# Side-chain swaps in a minibinder against UDP-3-O-(3-hydroxymyristoyl)glucosamine N-acyltransferase

The binder covered a helix near the C-terminal end of its target, UDP-3-O-(3-hydroxymyristoyl)glucosamine N-acyltransferase, together with the loops beside it. This surface mixed alanines, leucines and other hydrophobic residues with positively charged arginines and lysines. All structures and outcomes here came from computational prediction, and none was measured in an assay.

Target sequence: MEARLPQSAVVRGQVHIGEGAVIEENVVLGHRDDGVLSIGPDSRIRSGTVIYSDVSIGRGFRTGHNVLIREGTEMGDDVLVGTNTVVDGHCRVGNRVAMQTNVYLTAYTVVEDGAFLGPCSVTTNDKYMEYGAKLTGATIKSGARIGANSTILPGITIGEKAIVGSGAVVTKDVPNGAVVVGNPAQIMRGKAAARSLRESLAQASEKPAKSGS

Starting design, a 70-residue minibinder with three helices: SDLSPEEKAEQEARVRRLYKQFEEAAKIVESAGDDASEAQKDRLDELVAELMRAMITSPRLERLLVKLAQ

Binder helix 1 lay against the target between Gly190 and Arg198. Helix 2 ran from target Arg189 past Leu197 to Phe116 and Arg145, and helix 3 met target Ala204 and Ser205. Residues numbered above 70 belong to the target throughout. Each step made one or two swaps in the working design, meaning the best binder up to that point, and was compared with it.

Step 1. Arg53Ala removed a long helix 2 side chain that had rested against target Arg145, Lys161 and Ile163 and hydrogen-bonded to the Lys161 backbone. The variant ranked far lower and could not be placed on the target with confidence. A methyl group probably offered these loops too little, having neither reach nor a polar tip.

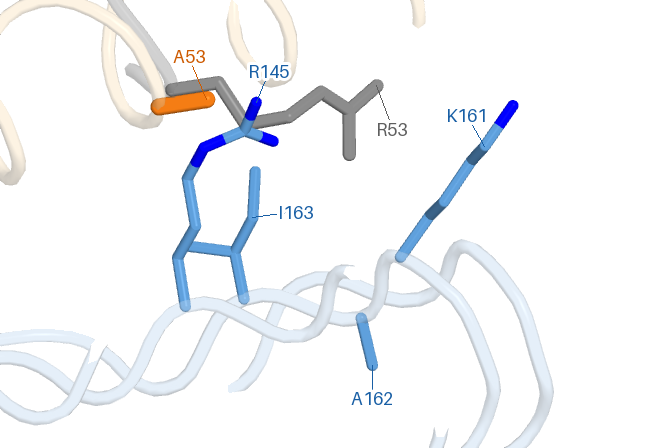
Arg53Ala is shown with the old side chain in gray, the new one in orange, and target Arg145, Lys161, Ala162 and Ile163 in blue. In every panel, a dashed line is a polar contact in that particular model; the text goes by what most predictions agree on, which may be fewer bonds.

Step 2. Arg53Asp reversed the charge of the same arginine beside target Arg145, Lys161 and Ile163. This design came out behind in the prediction. The aspartate formed a salt bridge with Arg145 but did not reach the other two residues, and binder Glu30 lost its bridge to target Arg198. The new charge pair apparently did not repay those losses.

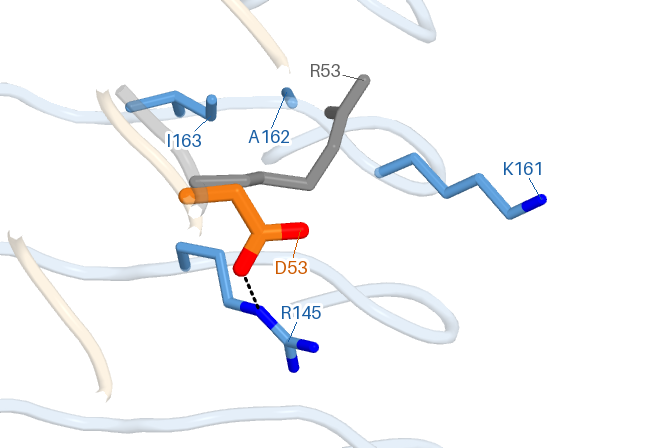
Arg53Asp is shown beside target Arg145, Lys161 and Ile163.

Step 3. Thr57Glu replaced a helix 2 threonine that sat against target Phe116 and Arg145. The result was a better predicted binder and became the working design. Glutamate kept both contacts and added a salt bridge to Arg145, which may have been especially useful with the binder's own positive Arg53 so close to that arginine.

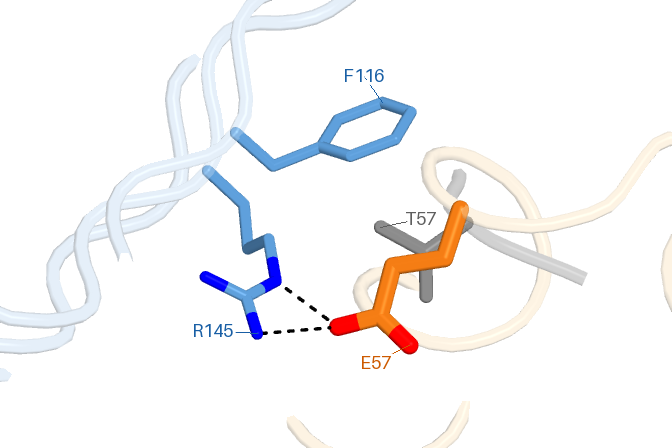
Thr57Glu is shown with target Phe116 and Arg145.

Step 4. Asp45Asn and Leu51Gln were made together in helix 2. Asp45 had formed a salt bridge with target Arg189 and a hydrogen bond to the Gly190 backbone, while Leu51 had touched Leu197. The pair ranked far lower, and no reliable binding arrangement emerged. Either the lost charge or a polar amide at a hydrophobic contact could have been responsible, and this step alone could not separate them.

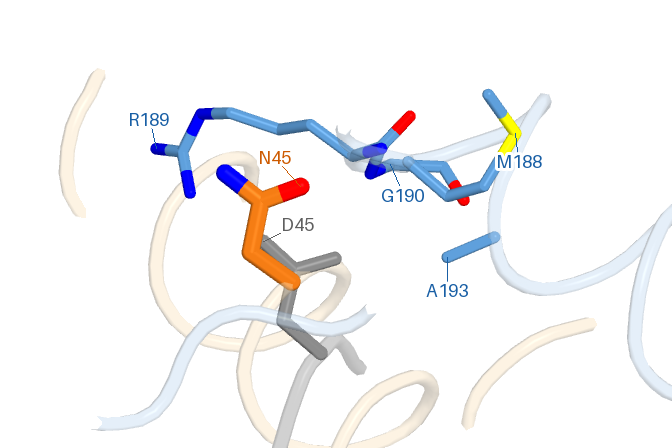
Asp45Asn, with the variant laid onto the earlier design's pose, is shown near target Met188, Arg189 and Gly190.

Step 5. Tyr19Trp enlarged a helix 1 aromatic residue that had only grazed target Leu201. The ranking was essentially unchanged, so the working design kept tyrosine. The larger ring made fuller contact with Leu201, and binder Leu65 reached that leucine too, but the extra packing seemed to count for little.

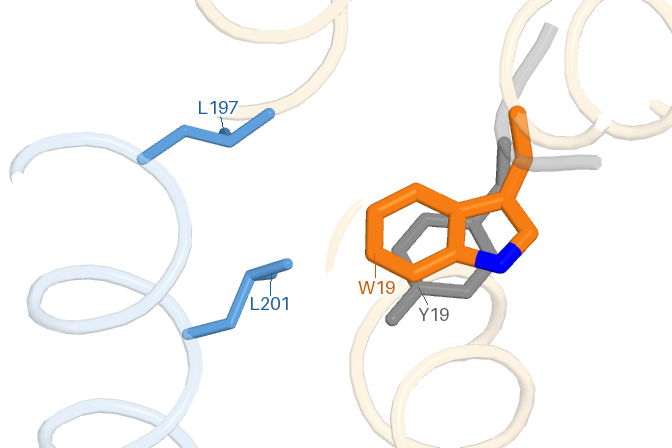
Tyr19Trp is shown next to target Leu197 and Leu201.

Step 6. Ala49Leu added bulk in helix 2, where alanine had lightly brushed target Ile163 and Val179. It came out far behind in the prediction. Leucine pressed against Ile163, Gly177 and Val179, while binder Ile56 lost touch with target Gly147. The larger side chain may have wedged into a tight gap and shifted the helix, gaining contacts at the expense of fit.

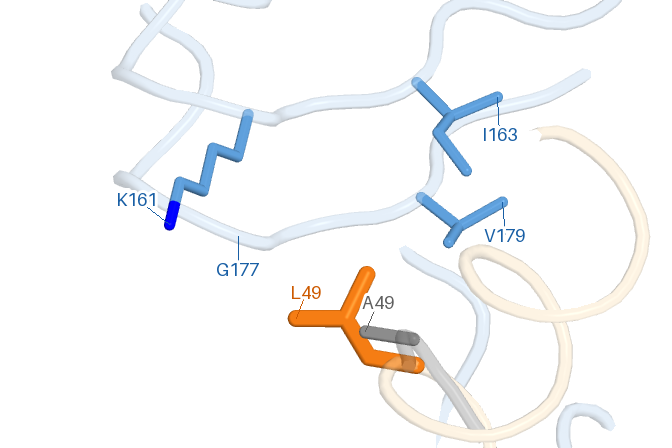
Ala49Leu is shown among target Ile163, Gly177 and Val179.

Step 7. Met52Phe put a rigid ring in place of a flexible helix 2 side chain, which in the working design leaned on target Val179. The variant was a poorer predicted binder. Phenylalanine touched Ile163, Ser196, Leu197 and Ser200 as well as Val179, so the contacts alone did not explain the decline. Methionine may have adapted more easily to the space between the target's loops and helix.

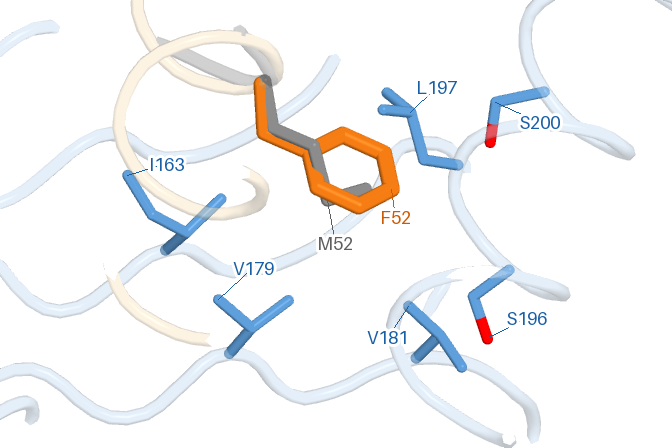
Met52Phe is shown with target Ile163, Val179, Ser196, Leu197 and Ser200.

Step 8. Ala26Gln lengthened a helix 1 residue that lay just within reach of target Ala194 and Arg198. The design ranked much lower. Glutamine found no stable partner, binder Phe22 lost its contacts with both of those residues, and the salt bridge from Glu30 to Arg198 disappeared. A long polar side chain probably disturbed the close approach of the two helices.

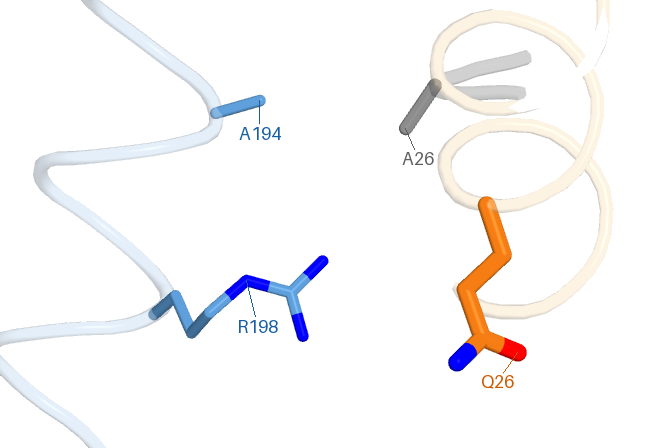
Ala26Gln is shown beside target Ala194 and Arg198.

Step 9. Tyr19Trp was combined with Asp45Asn. Tyr19 had skimmed target Leu201, and Asp45 had engaged Arg189 and the Gly190 backbone. The variant came out level with the working design and was not kept. Tryptophan again settled on Leu201, while asparagine gave up the salt bridge, stayed against Arg189 and hydrogen-bonded to the backbones of Met188 and Gly190. The charge at position 45 therefore looked dispensable, which pointed to Leu51Gln as the likelier problem in step 4.

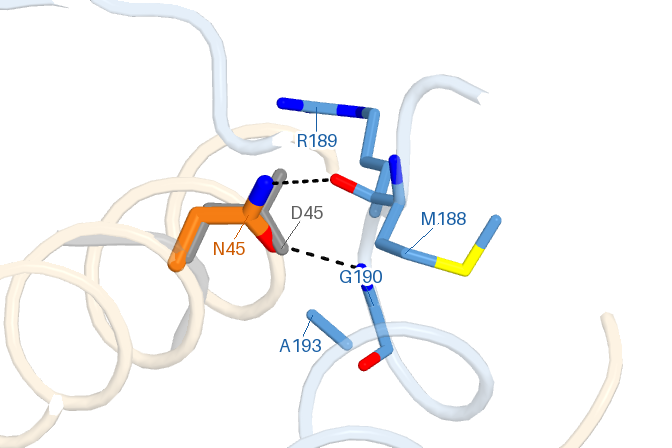
Asp45Asn is shown with target Met188, Arg189 and Gly190.

Step 10. Met55Val and Glu57Ala shortened two helix 2 side chains. Met55 had lain against target Ser200 and Leu201, and Glu57 had touched Phe116 and paired with Arg145. Together the swaps gave a far poorer predicted binder. Valine held no consistent contact, and alanine only brushed its neighbors on the target, without a salt bridge. This end of the helix probably lost its hold, though neither swap could be singled out.

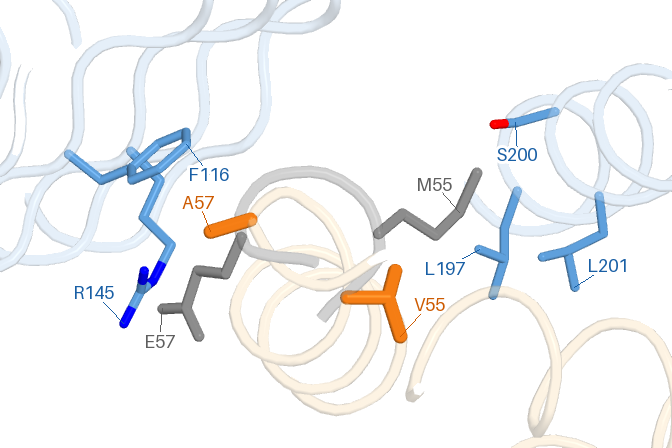
Met55Val and Glu57Ala are shown with target Phe116, Arg145, Ser200 and Leu201.

Step 11. Tyr19Trp was paired with Arg53Ser. The tyrosine had made marginal contact with target Leu201, and the arginine had met Arg145, Ile163 and the Lys161 backbone. This design came out ahead in the prediction, and both swaps entered the working design. Tryptophan rested on Leu201, and serine hydrogen-bonded to Arg145. Since Tyr19Trp alone had been neutral, the gain probably depended on serine. It removed a positive charge beside Arg145 while keeping a polar link that alanine could not make. Aspartate had also engaged Arg145 without benefit, so the exact geometry or the other swaps present may have mattered.

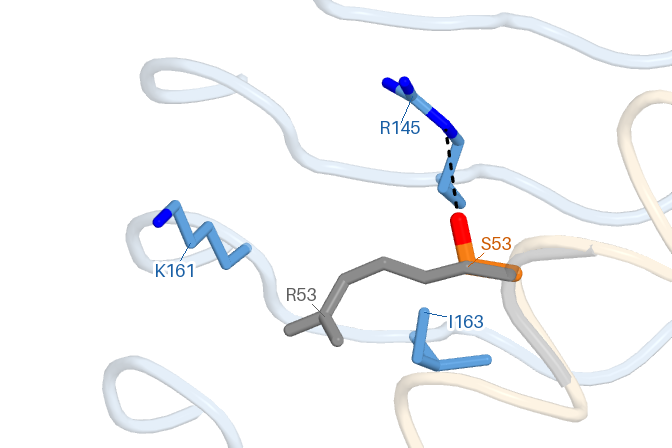
Arg53Ser is shown near target Arg145, Lys161 and Ile163.

Step 12. Val48Asn and Glu57Phe changed two separate parts of helix 2. Val48 had nestled against target Ala193 and Leu197, while Glu57 had contacted Phe116 and bridged to Arg145. The variant fell far behind in the prediction, which gave no dependable placement. Burying an amide on a hydrophobic patch was a plausible cost, as was replacing a polar partner of Arg145 with a bulky ring.

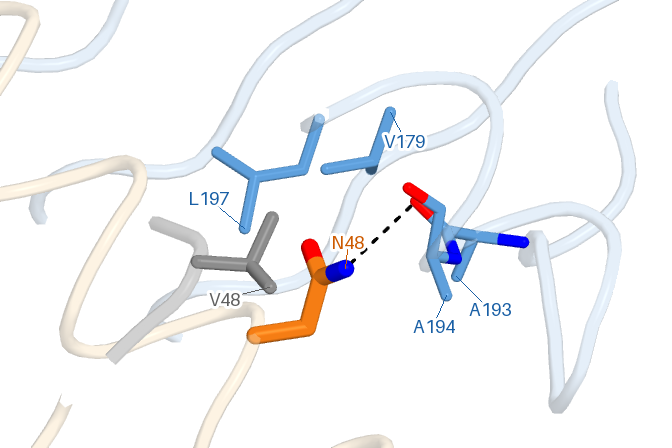
Val48Asn is shown among target Val179, Ala193, Ala194 and Leu197.

Step 13. Phe22Leu in helix 1 accompanied Asp45Gly in helix 2. Phe22 had spanned target Ala194, Leu197 and Arg198, and Asp45 had held Arg189 and the Gly190 backbone. The design ranked far lower, and its position on the target was uncertain. Leucine offered less surface than the ring, while glycine removed the side-chain hydrogen bond and may have loosened the helix. Either could have caused the drop.

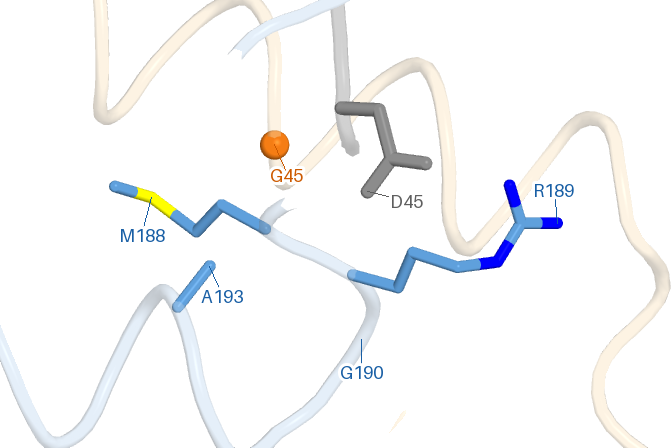
Asp45Gly is shown beside target Met188, Arg189 and Gly190.

Step 14. Glu57Thr restored the starting residue where glutamate had touched target Phe116 and formed a salt bridge with Arg145. It ranked higher and was carried forward. Threonine kept contact with both residues without the bridge, and binder Ala69 newly reached target Leu201. The local contacts did not explain this reversal of step 3. One possibility was that a negative charge had become less useful once Ser53 replaced Arg53 and supplied its own bond to Arg145.

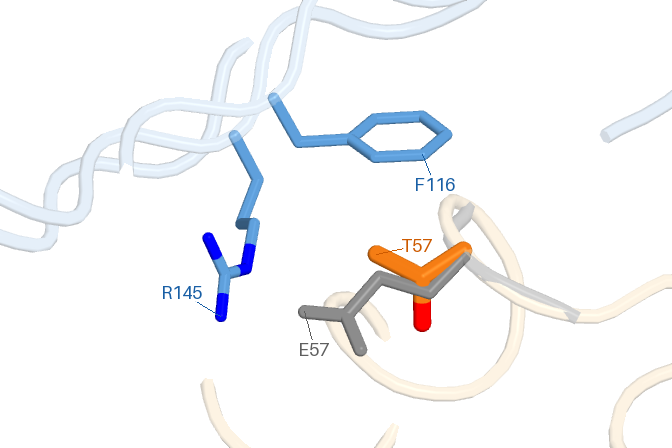
Glu57Thr is shown next to target Phe116 and Arg145.

Step 15. Lys41Thr and Asp45Tyr altered the early part of helix 2. Lys41 had lain on target Gly190, near the like charge of Arg189, and Asp45 had bonded to both. The outcome was a much poorer predicted binder. Threonine scarcely reached Gly190, and tyrosine turned to Met188 and Val179, hydrogen-bonding to the latter's backbone. Binder positions 38, 42 and 45 all lost their salt bridges to Arg189, and the collapse of that network probably outweighed the new contacts.

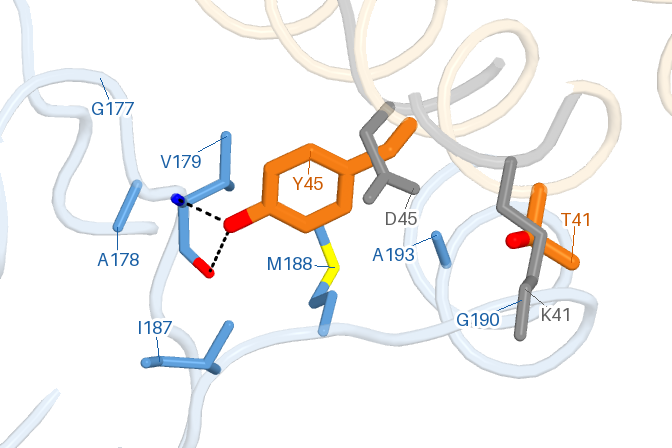
Lys41Thr and Asp45Tyr are shown with target Val179, Met188 and Gly190.

Step 16. Ala26Ile and Glu30Tyr were made in helix 1. Ala26 had sat at the edge of target Ala194 and Arg198, while Glu30 had touched Lys191 and paired with Arg198. The variant came out behind in the prediction. Isoleucine met Ala194 and tyrosine stayed against Lys191, but the salt bridge was gone and binder Val29 left target Gly190. Lost charge pairing, added bulk or both may have been responsible.

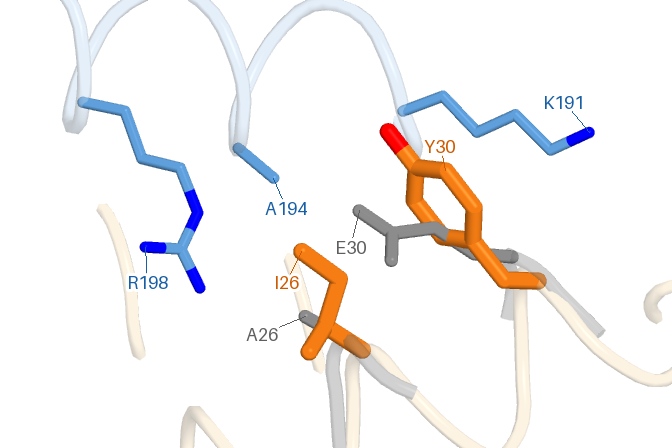
Ala26Ile and Glu30Tyr are shown near target Lys191, Ala194 and Arg198.

Step 17. Phe22Ile exchanged the ring lying across target Ala194, Leu197 and Arg198 for a branched aliphatic side chain. This swap ranked far lower and left no trustworthy model of the complex. Hydrophobic character alone was apparently insufficient, and the broad, flat ring seemed to matter, in keeping with step 13.

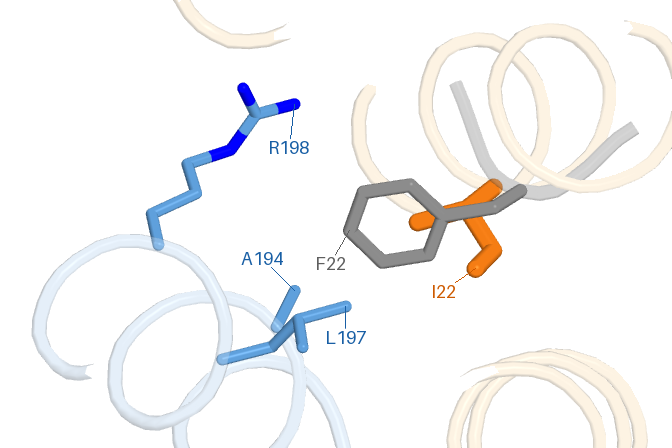
Phe22Ile is shown with target Ala194, Leu197 and Arg198.

Step 18. Met55Ala trimmed the helix 2 methionine that had contacted target Ser200 and Leu201. The design ranked about the same, and methionine was retained. Alanine made no lasting contact, but binder Val66 now touched Leu201 and may have compensated. The drop in step 10 thus more likely reflected Glu57Ala, or valine's poor fit in a helix, than the missing methionine contacts.

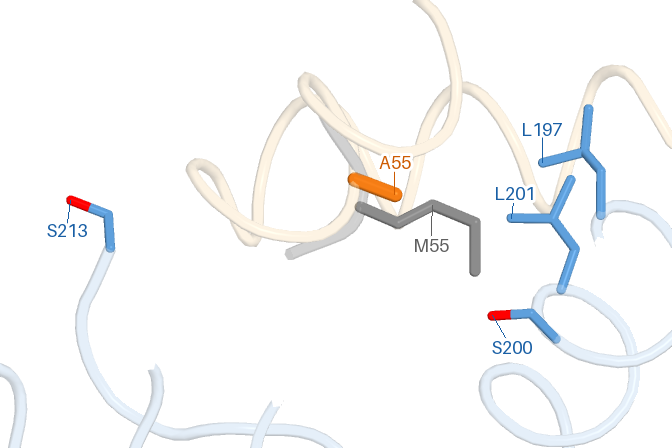
Met55Ala is shown beside target Leu197, Ser200 and Leu201.

The best design overall was the one from step 14. It differed from the start only by Tyr19Trp and Arg53Ser, ranked far higher, and had a confidently predicted interface.

Final sequence: SDLSPEEKAEQEARVRRLWKQFEEAAKIVESAGDDASEAQKDRLDELVAELMSAMITSPRLERLLVKLAQ

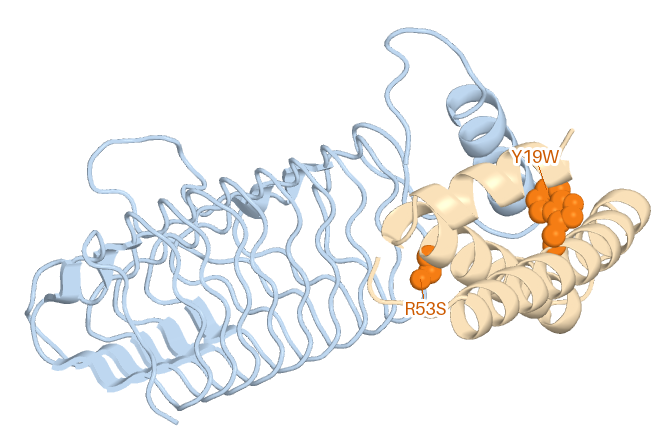
The whole final complex is shown with the target in pale blue, the binder in pale orange, and the changed side chains, Trp19 and Ser53, as orange spheres.

Against this target, the predictions favored a hydrophobic center on target Ala193, Ala194 and Leu197, supplied by binder Phe22, Val48 and Leu51. The evidence was clearest for the aromatic ring at 22, since polar residues at 48 and 51 were tried only alongside other swaps. Around that center, the higher-ranking designs kept Glu30 by target Arg198, Glu38 and Asp42 by target Arg189, and an aspartate or asparagine at 45 that could hydrogen-bond to the target backbone.

Near target Phe116 and Arg145, the predictions favored the small polar pair Ser53 and Thr57, whereas glutamate at 57 helped while Arg53 was present. Positions 19 and 55 were more tolerant, accepting tryptophan and alanine respectively with little change. The predictions argued against alanine or aspartate at 53, against phenylalanine in place of the flexible Met52, and against enlarging Ala26 or Ala49, even where the larger side chain touched more of the target.